Notes on Designing a Nanobody Against a Phormidesmis Lipoprotein

The target is a protein from Phormidesmis annotated as a prokaryotic membrane lipoprotein lipid attachment site; the sequence shown may be one domain of it.

Target sequence: MSNSPRQMLLPLLIAITLAGCAGHPPEPPSVTETSAARADLADRVQFIENYVTFRRKYVKLDYDVMYQNNGGGLIPAPSDWDIRLIAEVPPAEIDDWVPVGADKIAVSQPEWLRELPGSIERNGITEWYRKSGTVVAIDRTRSIVAYWNTTMPE

Starting nanobody: QVQLQESGGGLVQAGSSLRLACAATGSISDINMMGWYRQAPGKQRGMVAIIFRGGLTLYADSVKGRFTISRDNAKNTVYLQMNSLKPEDTATYYCHALKSDGDGFGGDRYDYWGQGTQVTVSS

Predicted complex (target, then binder):
């Protein structure tokens, strides 16, 4: 089980130096859940919006979220996560998913994409991008996005 | 650019209720969470209640069952209903918002704070 620290962005622990007891920013609770737990798109979107920093429109959405909140103990530690999704999105919005400054990469049939639940078509996606711990794939013909953000090593 | 304006504080007797409101204006589309913190004289600022964009709520143990955070998305306003107030709840209450400017891929995070509203609970 790999749990090595990824690029951990703790850019603003405002209270770091004052009384020494300032907490980390509030974080959502630990969870392991796939979209199989929720039948309705609206429920899936509400769930994912607790765990991702972006807001997007979805026509269909499937996900696999693991989030480990390590901030609640006497000695808080950086949280870990592995957040994966595949979605059909409005065609006009597909480019919003590509991170600014991301590198185009070559990817062949990754297992993480095949393992996502649901029936959203995911074969043959050829346009792939990486920035830091984030991988995004887009299919403009089917208006499909696959997204993976993780603190875990590959 | 996010501006937060608190209202609803005041002086009340123990056992009373108050409702705080925090209206958010400006570039608010990417706010990930809003909430309330409080600070009494000589104490550190501490979390009271948080609501995430997806509707999940968190509370400090000292206020669970007495305080309720809620949100009106049409007004971009977050409320804190404070029931069964105790003298220990006396503090300046600050609204907080956390915004990410990223497109969801590790973008910068920004904290915004209101000016604070005083809640004083007399015994």
């Amino acid at each position: 089980m790999s749990n090595s620290p990824r690029q951990m962005l703790l850019p603003l622990l405002i209270a770091i130096t004052l009384a020494g007891c300032a907490g980390h920013p509030p974080e959502p609770p630990s969870v392991t859940e796939t979209s199989a737990a929720r039948a309705d798109l609206a429920d899936r979107v509400q769930f994912i919006e607790n765990y991702v920093t972006f807001r997007r429109k979805y026509v269909k959405l499937d996900y696999d979220v693991m989030y480990q909140n390590n901030g609640g103990g006497l000695i808080p530690a950086p949280s870990d996560w592995d957040i994966r999704l595949i979605a059909e999105v409005p065609p006009a919005e597909i480019d919003d998913w590509v991170p600014v400054g991301a590198d185009k990469i070559a990817v062949s049939q990754p297992e993480w994409l095949r393992e996502l639940p649901g029936s959203i078509e995911r074969n043959g996606i050829t346009e792939w991008y990486r920035k830091s711990g984030t991988v995004v794939a887009i299919d403009r013909t089917r208006s499909i996005v696959a997204y993976w953000n993780t603190t875990m090593p590959e | 650019q996010v501006q937060l304006q608190e209202s609803g504080g005041g002086l009340v007797q123990a056992g009373s209720s108050l409702r705080l409101a925090c209206a958010a204006t400006g570039s608010i589309s990417d706010i990930n969470m809003m909430g309330w913190y409080r600070q009494a004289p000589g104490k550190q600022r501490g979390m009271v209640a948080i609501i995430f964009r997806g509707g999940l709520t968190l509370y400090a143990d000292s206020v669970k069952g007495r305080f309720t955070i809620s949100r009106d998305n049409a007004k971009n306003t977050v409320y804190l209903q404070m029931n069964s107030l105790k003298p220990e709840d006396t503090a300046t209450y600050y609204c907080h918002a956390l915004k990410s400017d990223g497109d969801g891929f590790g973008g910068d995070r920004y904290d915004y704070w209101g000016q604070g509203t005083q809640v004083t609970v007399s015994s």

Residues are numbered sequentially along each chain as shown. The structures and binding outcomes in these notes all come from a structure prediction model; none has been measured.

The site poses a mixed chemical problem. A proline-rich loop, P25 to P29, offers rigid nonpolar surface interrupted by the acidic E27. Beside it, a helix carrying Q46, E49, N50 and Y51 runs into the loop V52 to R55, where exposed backbone and a positive charge sit close together. Strand residues, among them W81, Y147 and N149, add aromatic and polar surface. A binder must cover the greasy parts while satisfying the polar ones. The starting nanobody reaches the prolines and N50 with CDR2, and T53 and P26 with CDR1. Each candidate below changes the reference, meaning the best design so far.

1. The first candidate carries L56I. L56, in CDR2, touches the target's P28, P29 and N50, and its backbone H-bonds to N50. The candidate is expected to be a stronger binder than the reference and replaces it. I56 keeps P29, N50 and the backbone bond, exchanges P28 for Y51, and the backbone of G54 gains an H-bond to Q46. Both side chains are nonpolar and equal in size, so the likely benefit is one of shape: isoleucine branches nearer the backbone.

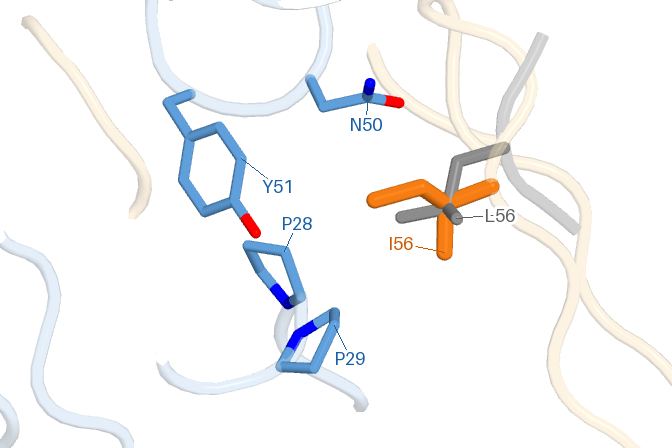
L56I in close-up, with the old side chain in gray, the new one in orange and target residues P28, P29, N50 and Y51 in blue. Here and below, any dashes link polar atoms that lie close in one sampled model; the text counts only contacts that most of the models share.

2. The next candidate combines R53Y in CDR2 with G104N in CDR3. The R53 side chain H-bonds to the backbone of the target's V52, T53 and F54, but lies near R55, another positive charge. G104 only comes near T53. The pair ranks higher than the reference and is carried forward. The pose shifts: Y53 rests against E49 and R55, N104 meets W81, the backbone of I31 H-bonds to R55, and H96 and L98 reach P25, while M33 leaves P26. Removing the clash of like charges probably helps, but the two swaps came together, so neither can claim the gain.

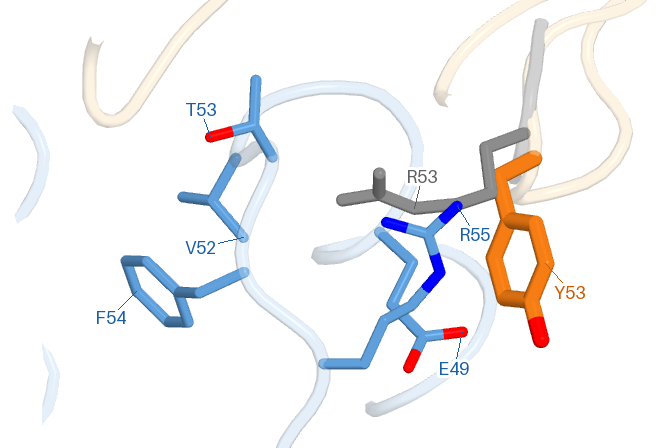
R53Y in close-up, with target residues E49, V52, T53, F54 and R55.

3. Here N104G restores glycine at position 104, leaving Y53 in place. N104 lies against the target's W81. Predicted affinity decreases, and the reference stays. G104 merely approaches Y51, T53 and W81. D103 loses its backbone H-bonds to T53 but gains a side-chain bond to T134; M33 regains P26 as H96 leaves P25. The plain inference is that asparagine supplies contact that glycine, having no side chain, cannot.

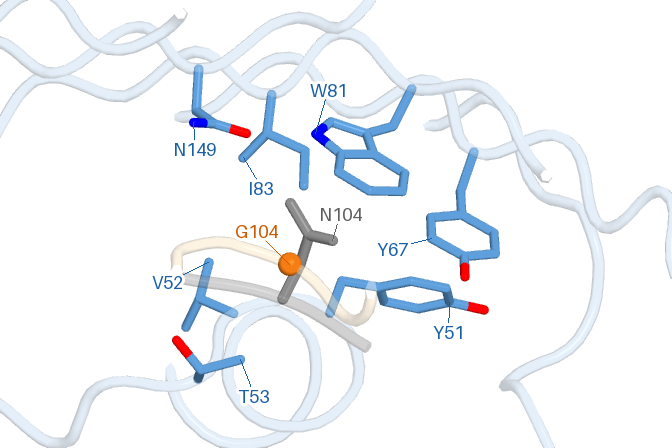
N104G in close-up, with target residues Y51, V52, T53, Y67, W81, I83 and N149.

4. This candidate carries D103T in CDR3. D103 holds T53 through two backbone H-bonds, one of them backbone to backbone, and also touches F54 and Y147, with a side-chain H-bond to Y147. The swap is predicted to be badly damaging, and the reference stays. Yet T103 keeps most of this, losing one backbone bond to T53. N104 gains H-bonds to T53 and N149, S100 meets T53, and R109 loses its bond to the backbone of P25. Loss of the negative charge may contribute, but the contacts do not explain so large a drop.

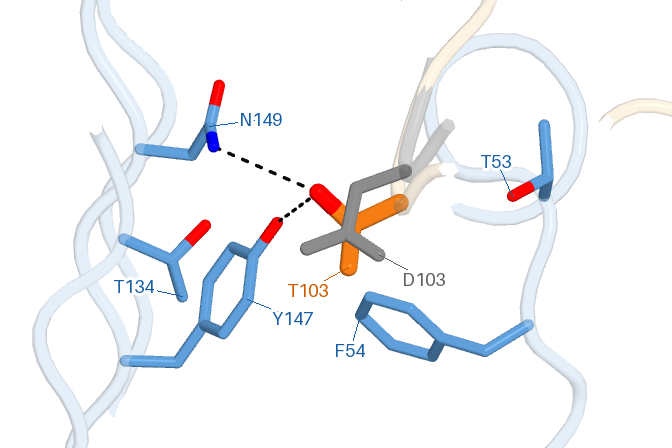
D103T in close-up, with target residues T53, F54, T134, Y147 and N149.

5. The same position now receives a large aromatic: D103W. The residue replaced is again the D103 that bonds to T53 and Y147 and touches F54. The candidate is expected to be a weaker binder, and the reference is unchanged. W103 keeps both backbone bonds to T53 and the contacts with F54 and Y147, and adds W97 and P99. It loses the side-chain H-bond to Y147, while H96, L98 and R109 all lose their hold on P25. Extra aromatic surface apparently does not repay the lost polar and charged group.

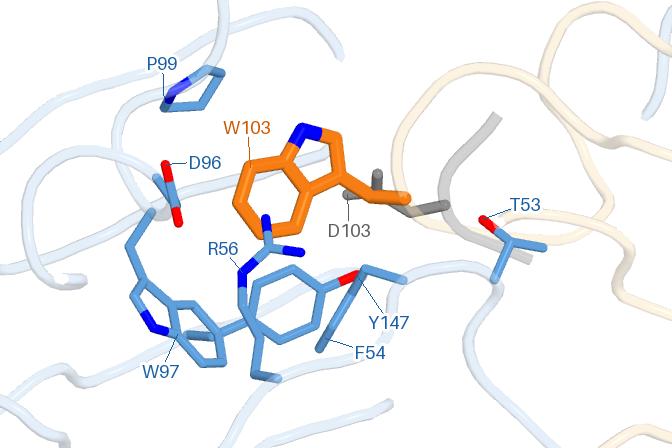
D103W in close-up, with target residues T53, F54, R56, D96, W97, P99 and Y147.

6. The swap is G54T, in CDR2. G54 has no side chain and works through its backbone, which H-bonds to the target's Q46 and N50. The candidate ranks far lower, and the reference stays. The model does not settle on a trustworthy pose, so there are no new contacts to interpret. A reasonable inference is that there is little room for a side chain where this backbone meets the helix.

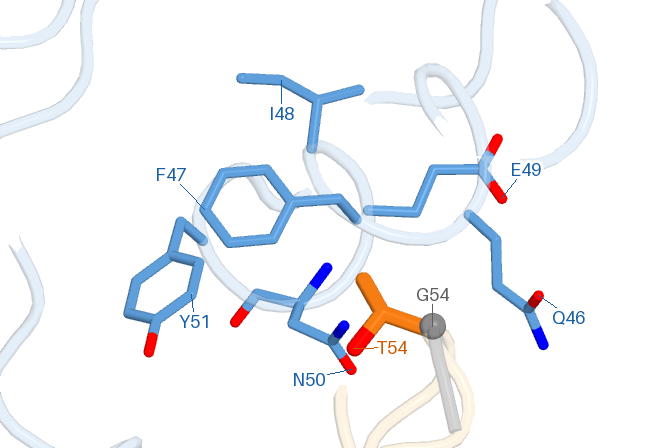
G54T laid onto the earlier design's pose, with target residues Q46, F47, I48, E49, N50 and Y51.

7. In CDR3, G106F puts a bulky aromatic where glycine sits near the target's Y67 and W81 without firm contact. The change is predicted to impair binding, and the reference is kept. F106 does find E27 and W81, and M33 regains P26. However, the pose shifts, H96 and L98 leave P25, and R109 loses its H-bond to the backbone of P25. The added bulk probably gains its own contacts at the expense of its neighbors'.

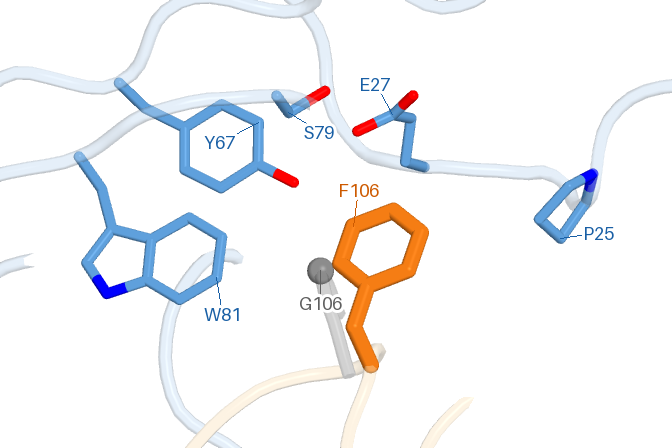
G106F in close-up, with target residues P25, E27, Y67, S79 and W81.

8. The candidate carries S100I, also in CDR3. S100 is small and polar and only comes near the target's T53. The swap is predicted to be advantageous, and the candidate becomes the reference. I100 now lies against T53, M33 touches P26, and the N104 side chain H-bonds to N149. H96, L98 and R109 lose the same P25 contacts as in the previous candidate, so those losses need not decide a result. The larger nonpolar side chain likely covers T53 better than serine does.

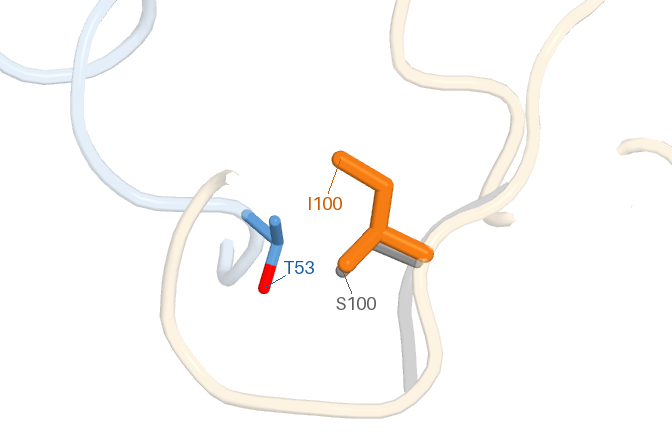
S100I in close-up, with target residue T53.

9. In CDR1, I31F exchanges one nonpolar side chain for a larger, aromatic one. I31 contributes a backbone H-bond to the target's R55. The candidate ranks lower than the reference, which stays. F31 is close to R55 but no longer bonds to it. S29 loses its backbone bond to R55, N32 trades its bond to the T53 backbone for one to R55, and I100 leaves T53. Y53 and N104 gain contacts with T53 and V52. The extra size probably disturbs the loop.

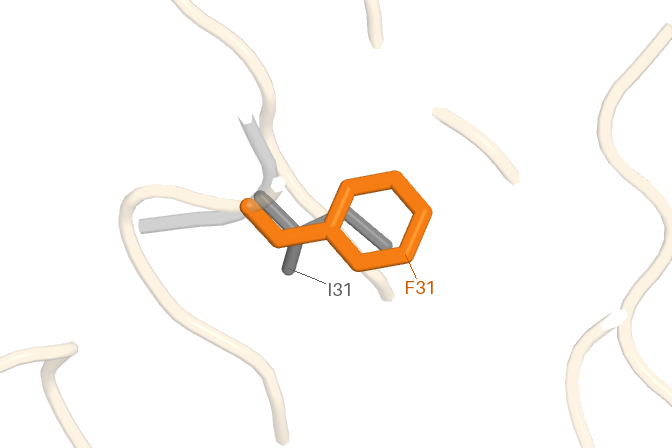
I31F in close-up, with no target residue close enough to be drawn.

10. Two swaps come together: L58Y in CDR2 and N104G in CDR3. L58 only grazes the target's E27, whereas N104 touches W81 and H-bonds to N149. The pair is expected to be a far weaker binder, and the reference stays. Y58 gains an H-bond to the backbone of E27 and contact with P29, and the backbone of G104 bonds to T53. But the pose shifts, D103 loses one backbone bond to T53, and R109 loses its bond to the backbone of P26. The new tyrosine contacts evidently do not compensate, though the pair cannot say which swap costs more.

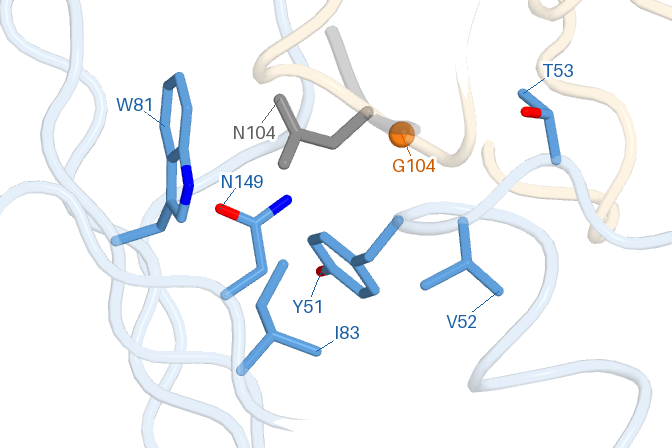
N104G in close-up, with target residues Y51, V52, T53, W81, I83 and N149.

11. F52R changes an aromatic CDR2 residue to a charged one. F52 covers the target's E27 and P28. The swap is predicted to be severely damaging, and the reference is retained. R52 finds no lasting contact, the pose shifts, and S29, I31 and G54 lose backbone H-bonds to R55 or N50. Arginine is probably a poor substitute for a nonpolar ring beside proline, even with the acidic E27 nearby.

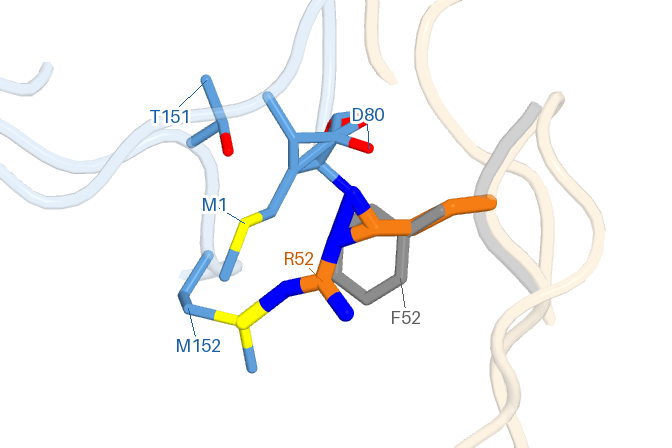
F52R, with the old binder laid onto the new pose and target residues M1, D80, T151 and M152.

12. N104G is now tried alone against the current reference, in which N104 touches W81 and H-bonds to N149. Predicted affinity decreases, and the reference stays. The backbone of G104 bonds to T53, while F105 moves from P28 to V52, W81 and I83, and R109 loses its bond to the P26 backbone. The missing polar side chain is the likely cause. Since this swap alone costs less than the pair in candidate 10, L58Y probably added to the harm there.

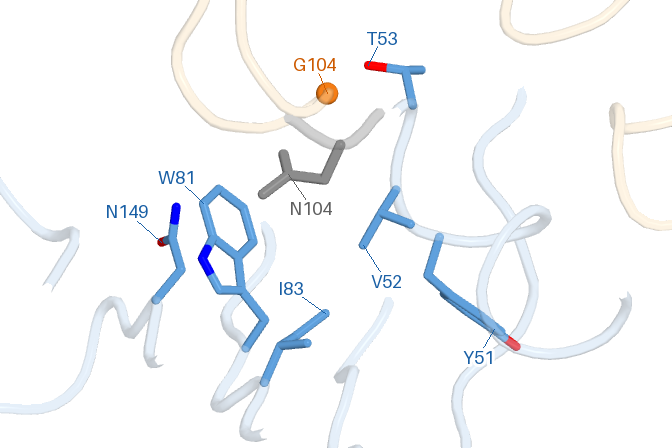
N104G in close-up, with target residues Y51, V52, T53, W81, I83 and N149.

13. D103E accompanies N104G. D103 bonds to T53 and Y147 and touches F54; N104 holds W81 and N149. The candidate is expected to be a weaker binder, and the reference stays. E103 keeps its charge, the backbone-to-backbone bond to T53 and contact with F54, but its side chain now bonds to T134 and N149 instead of Y147. G104 makes no firm contact, N32 and I100 lose T53, and R109 leaves P25. N104G already ranks lower alone, so the effect of the longer acid remains unresolved.

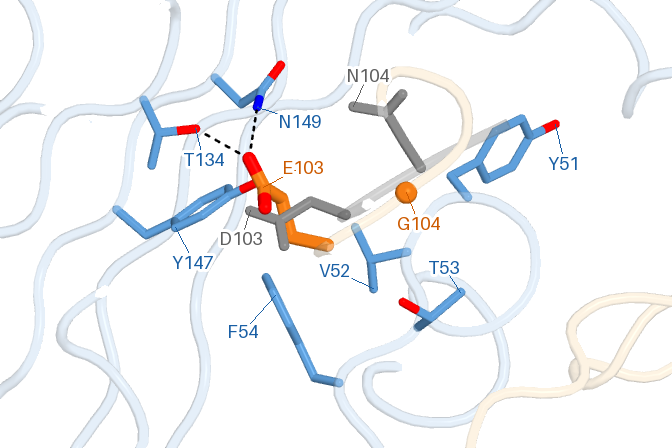
D103E and N104G in close-up, with target residues Y51, V52, T53, F54, T134, Y147 and N149.

14. N104R puts a long, positively charged side chain where N104 touches W81 and H-bonds to N149. The candidate ranks far lower, and the reference stays. R104 still touches both residues but loses the H-bond. The pose shifts, and S29, N32 and R109 lose bonds to R55, T53 and P26. Size and charge both change here, and either could be responsible.

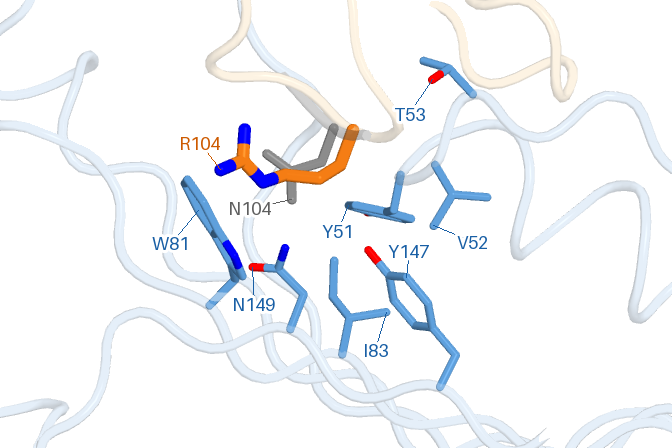
N104R in close-up, with target residues Y51, V52, T53, W81, I83, Y147 and N149.

15. Y53R restores the original arginine, together with L58Y. Y53 rests against the target's E49 and R55; L58 only grazes E27. The pair is predicted to impair binding greatly, and the reference stays. The binder adopts a different pose, in which R53 touches A77 and P78 and bonds to the backbone of P78 and to D80, while Y58 has no steady contact. Returning a positive charge near R55 may be part of the problem, but the swaps are not separated.

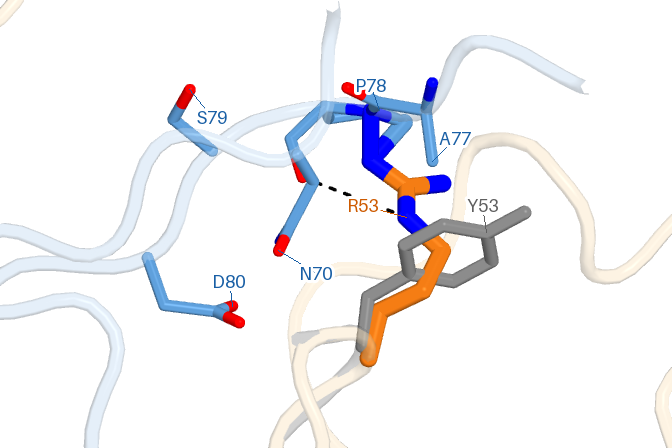
Y53R, with the old binder laid onto the new pose and target residues N70, A77, P78, S79 and D80.

16. G54N tests a polar side chain at G54, whose backbone H-bonds to the target's N50. The candidate is expected to be a much weaker binder, and the reference stays. Again no reliable pose emerges, so there are no contacts to compare. Crowding is the likely reason, as for threonine.

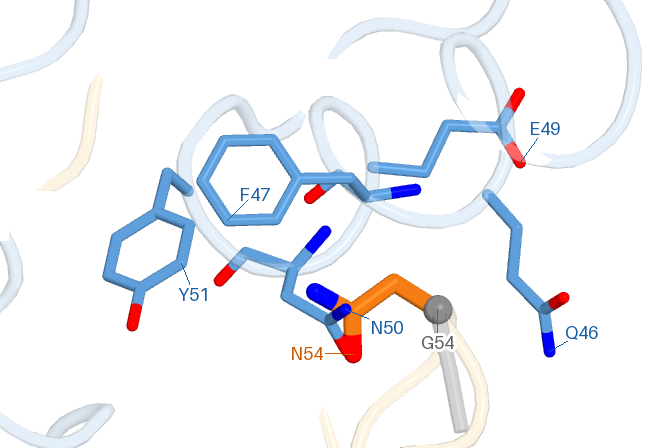
G54N laid onto the earlier design's pose, with target residues Q46, F47, E49, N50 and Y51.

17. G54L is paired with R109I. The backbone of G54 bonds to N50; R109, in CDR3, touches P25 and H-bonds to the backbone of P26. The pair is predicted to be highly damaging, and the reference stays. The model offers no dependable pose. Leucine at position 54 fits the crowding idea, but losing R109's polar, charged group may also matter.

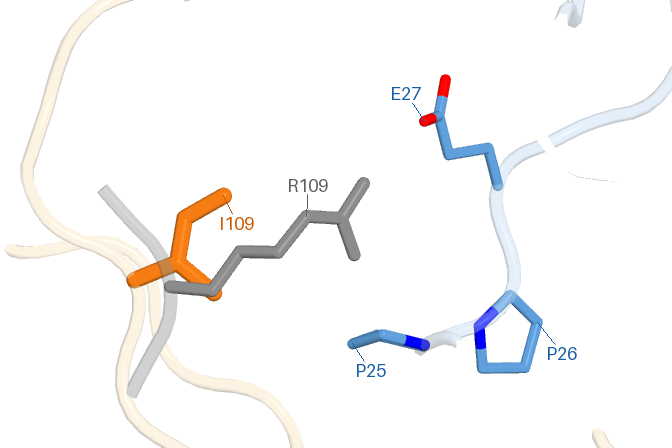
R109I laid onto the earlier design's pose, with target residues P25, P26 and E27.

The overall best design is therefore the one reached with S100I. It carries R53Y, L56I, S100I and G104N, and ranks far higher than the starting nanobody, with a predicted interface of moderate confidence.

Final nanobody: QVQLQESGGGLVQAGSSLRLACAATGSISDINMMGWYRQAPGKQRGMVAIIFYGGITLYADSVKGRFTISRDNAKNTVYLQMNSLKPEDTATYYCHALKIDGDNFGGDRYDYWGQGTQVTVSS

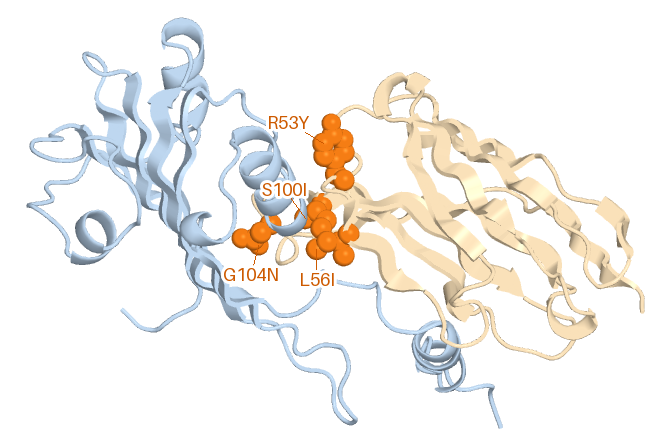
The whole final complex, with the target in pale blue, the binder in pale orange, and the side chains that differ from the start as orange spheres.

What does this target want from a binder? The predictions favor a nonpolar CDR2 surface against the proline loop and helix: F52 over E27 and P28, and I56 against P29, N50 and Y51. Position 54 should stay glycine; threonine and asparagine each fare far worse, as does leucine in a pair. Tyrosine at 53 looks preferable to arginine near R55, though both comparisons included a second swap. In CDR1, I31 is favored over phenylalanine.

In CDR3, the predictions favor isoleucine at 100 against T53, aspartate at 103 to bond with T53 and Y147, and asparagine at 104 to reach W81 and N149. At 104, glycine offers too little and arginine does worse still. G106 is better left small than made phenylalanine. R109 appears useful at P25 and P26, but was never tested alone. Avoid bulk where the backbone does the work, positive charge near R55 or in place of F52, and the assumption that a new contact is always a gain.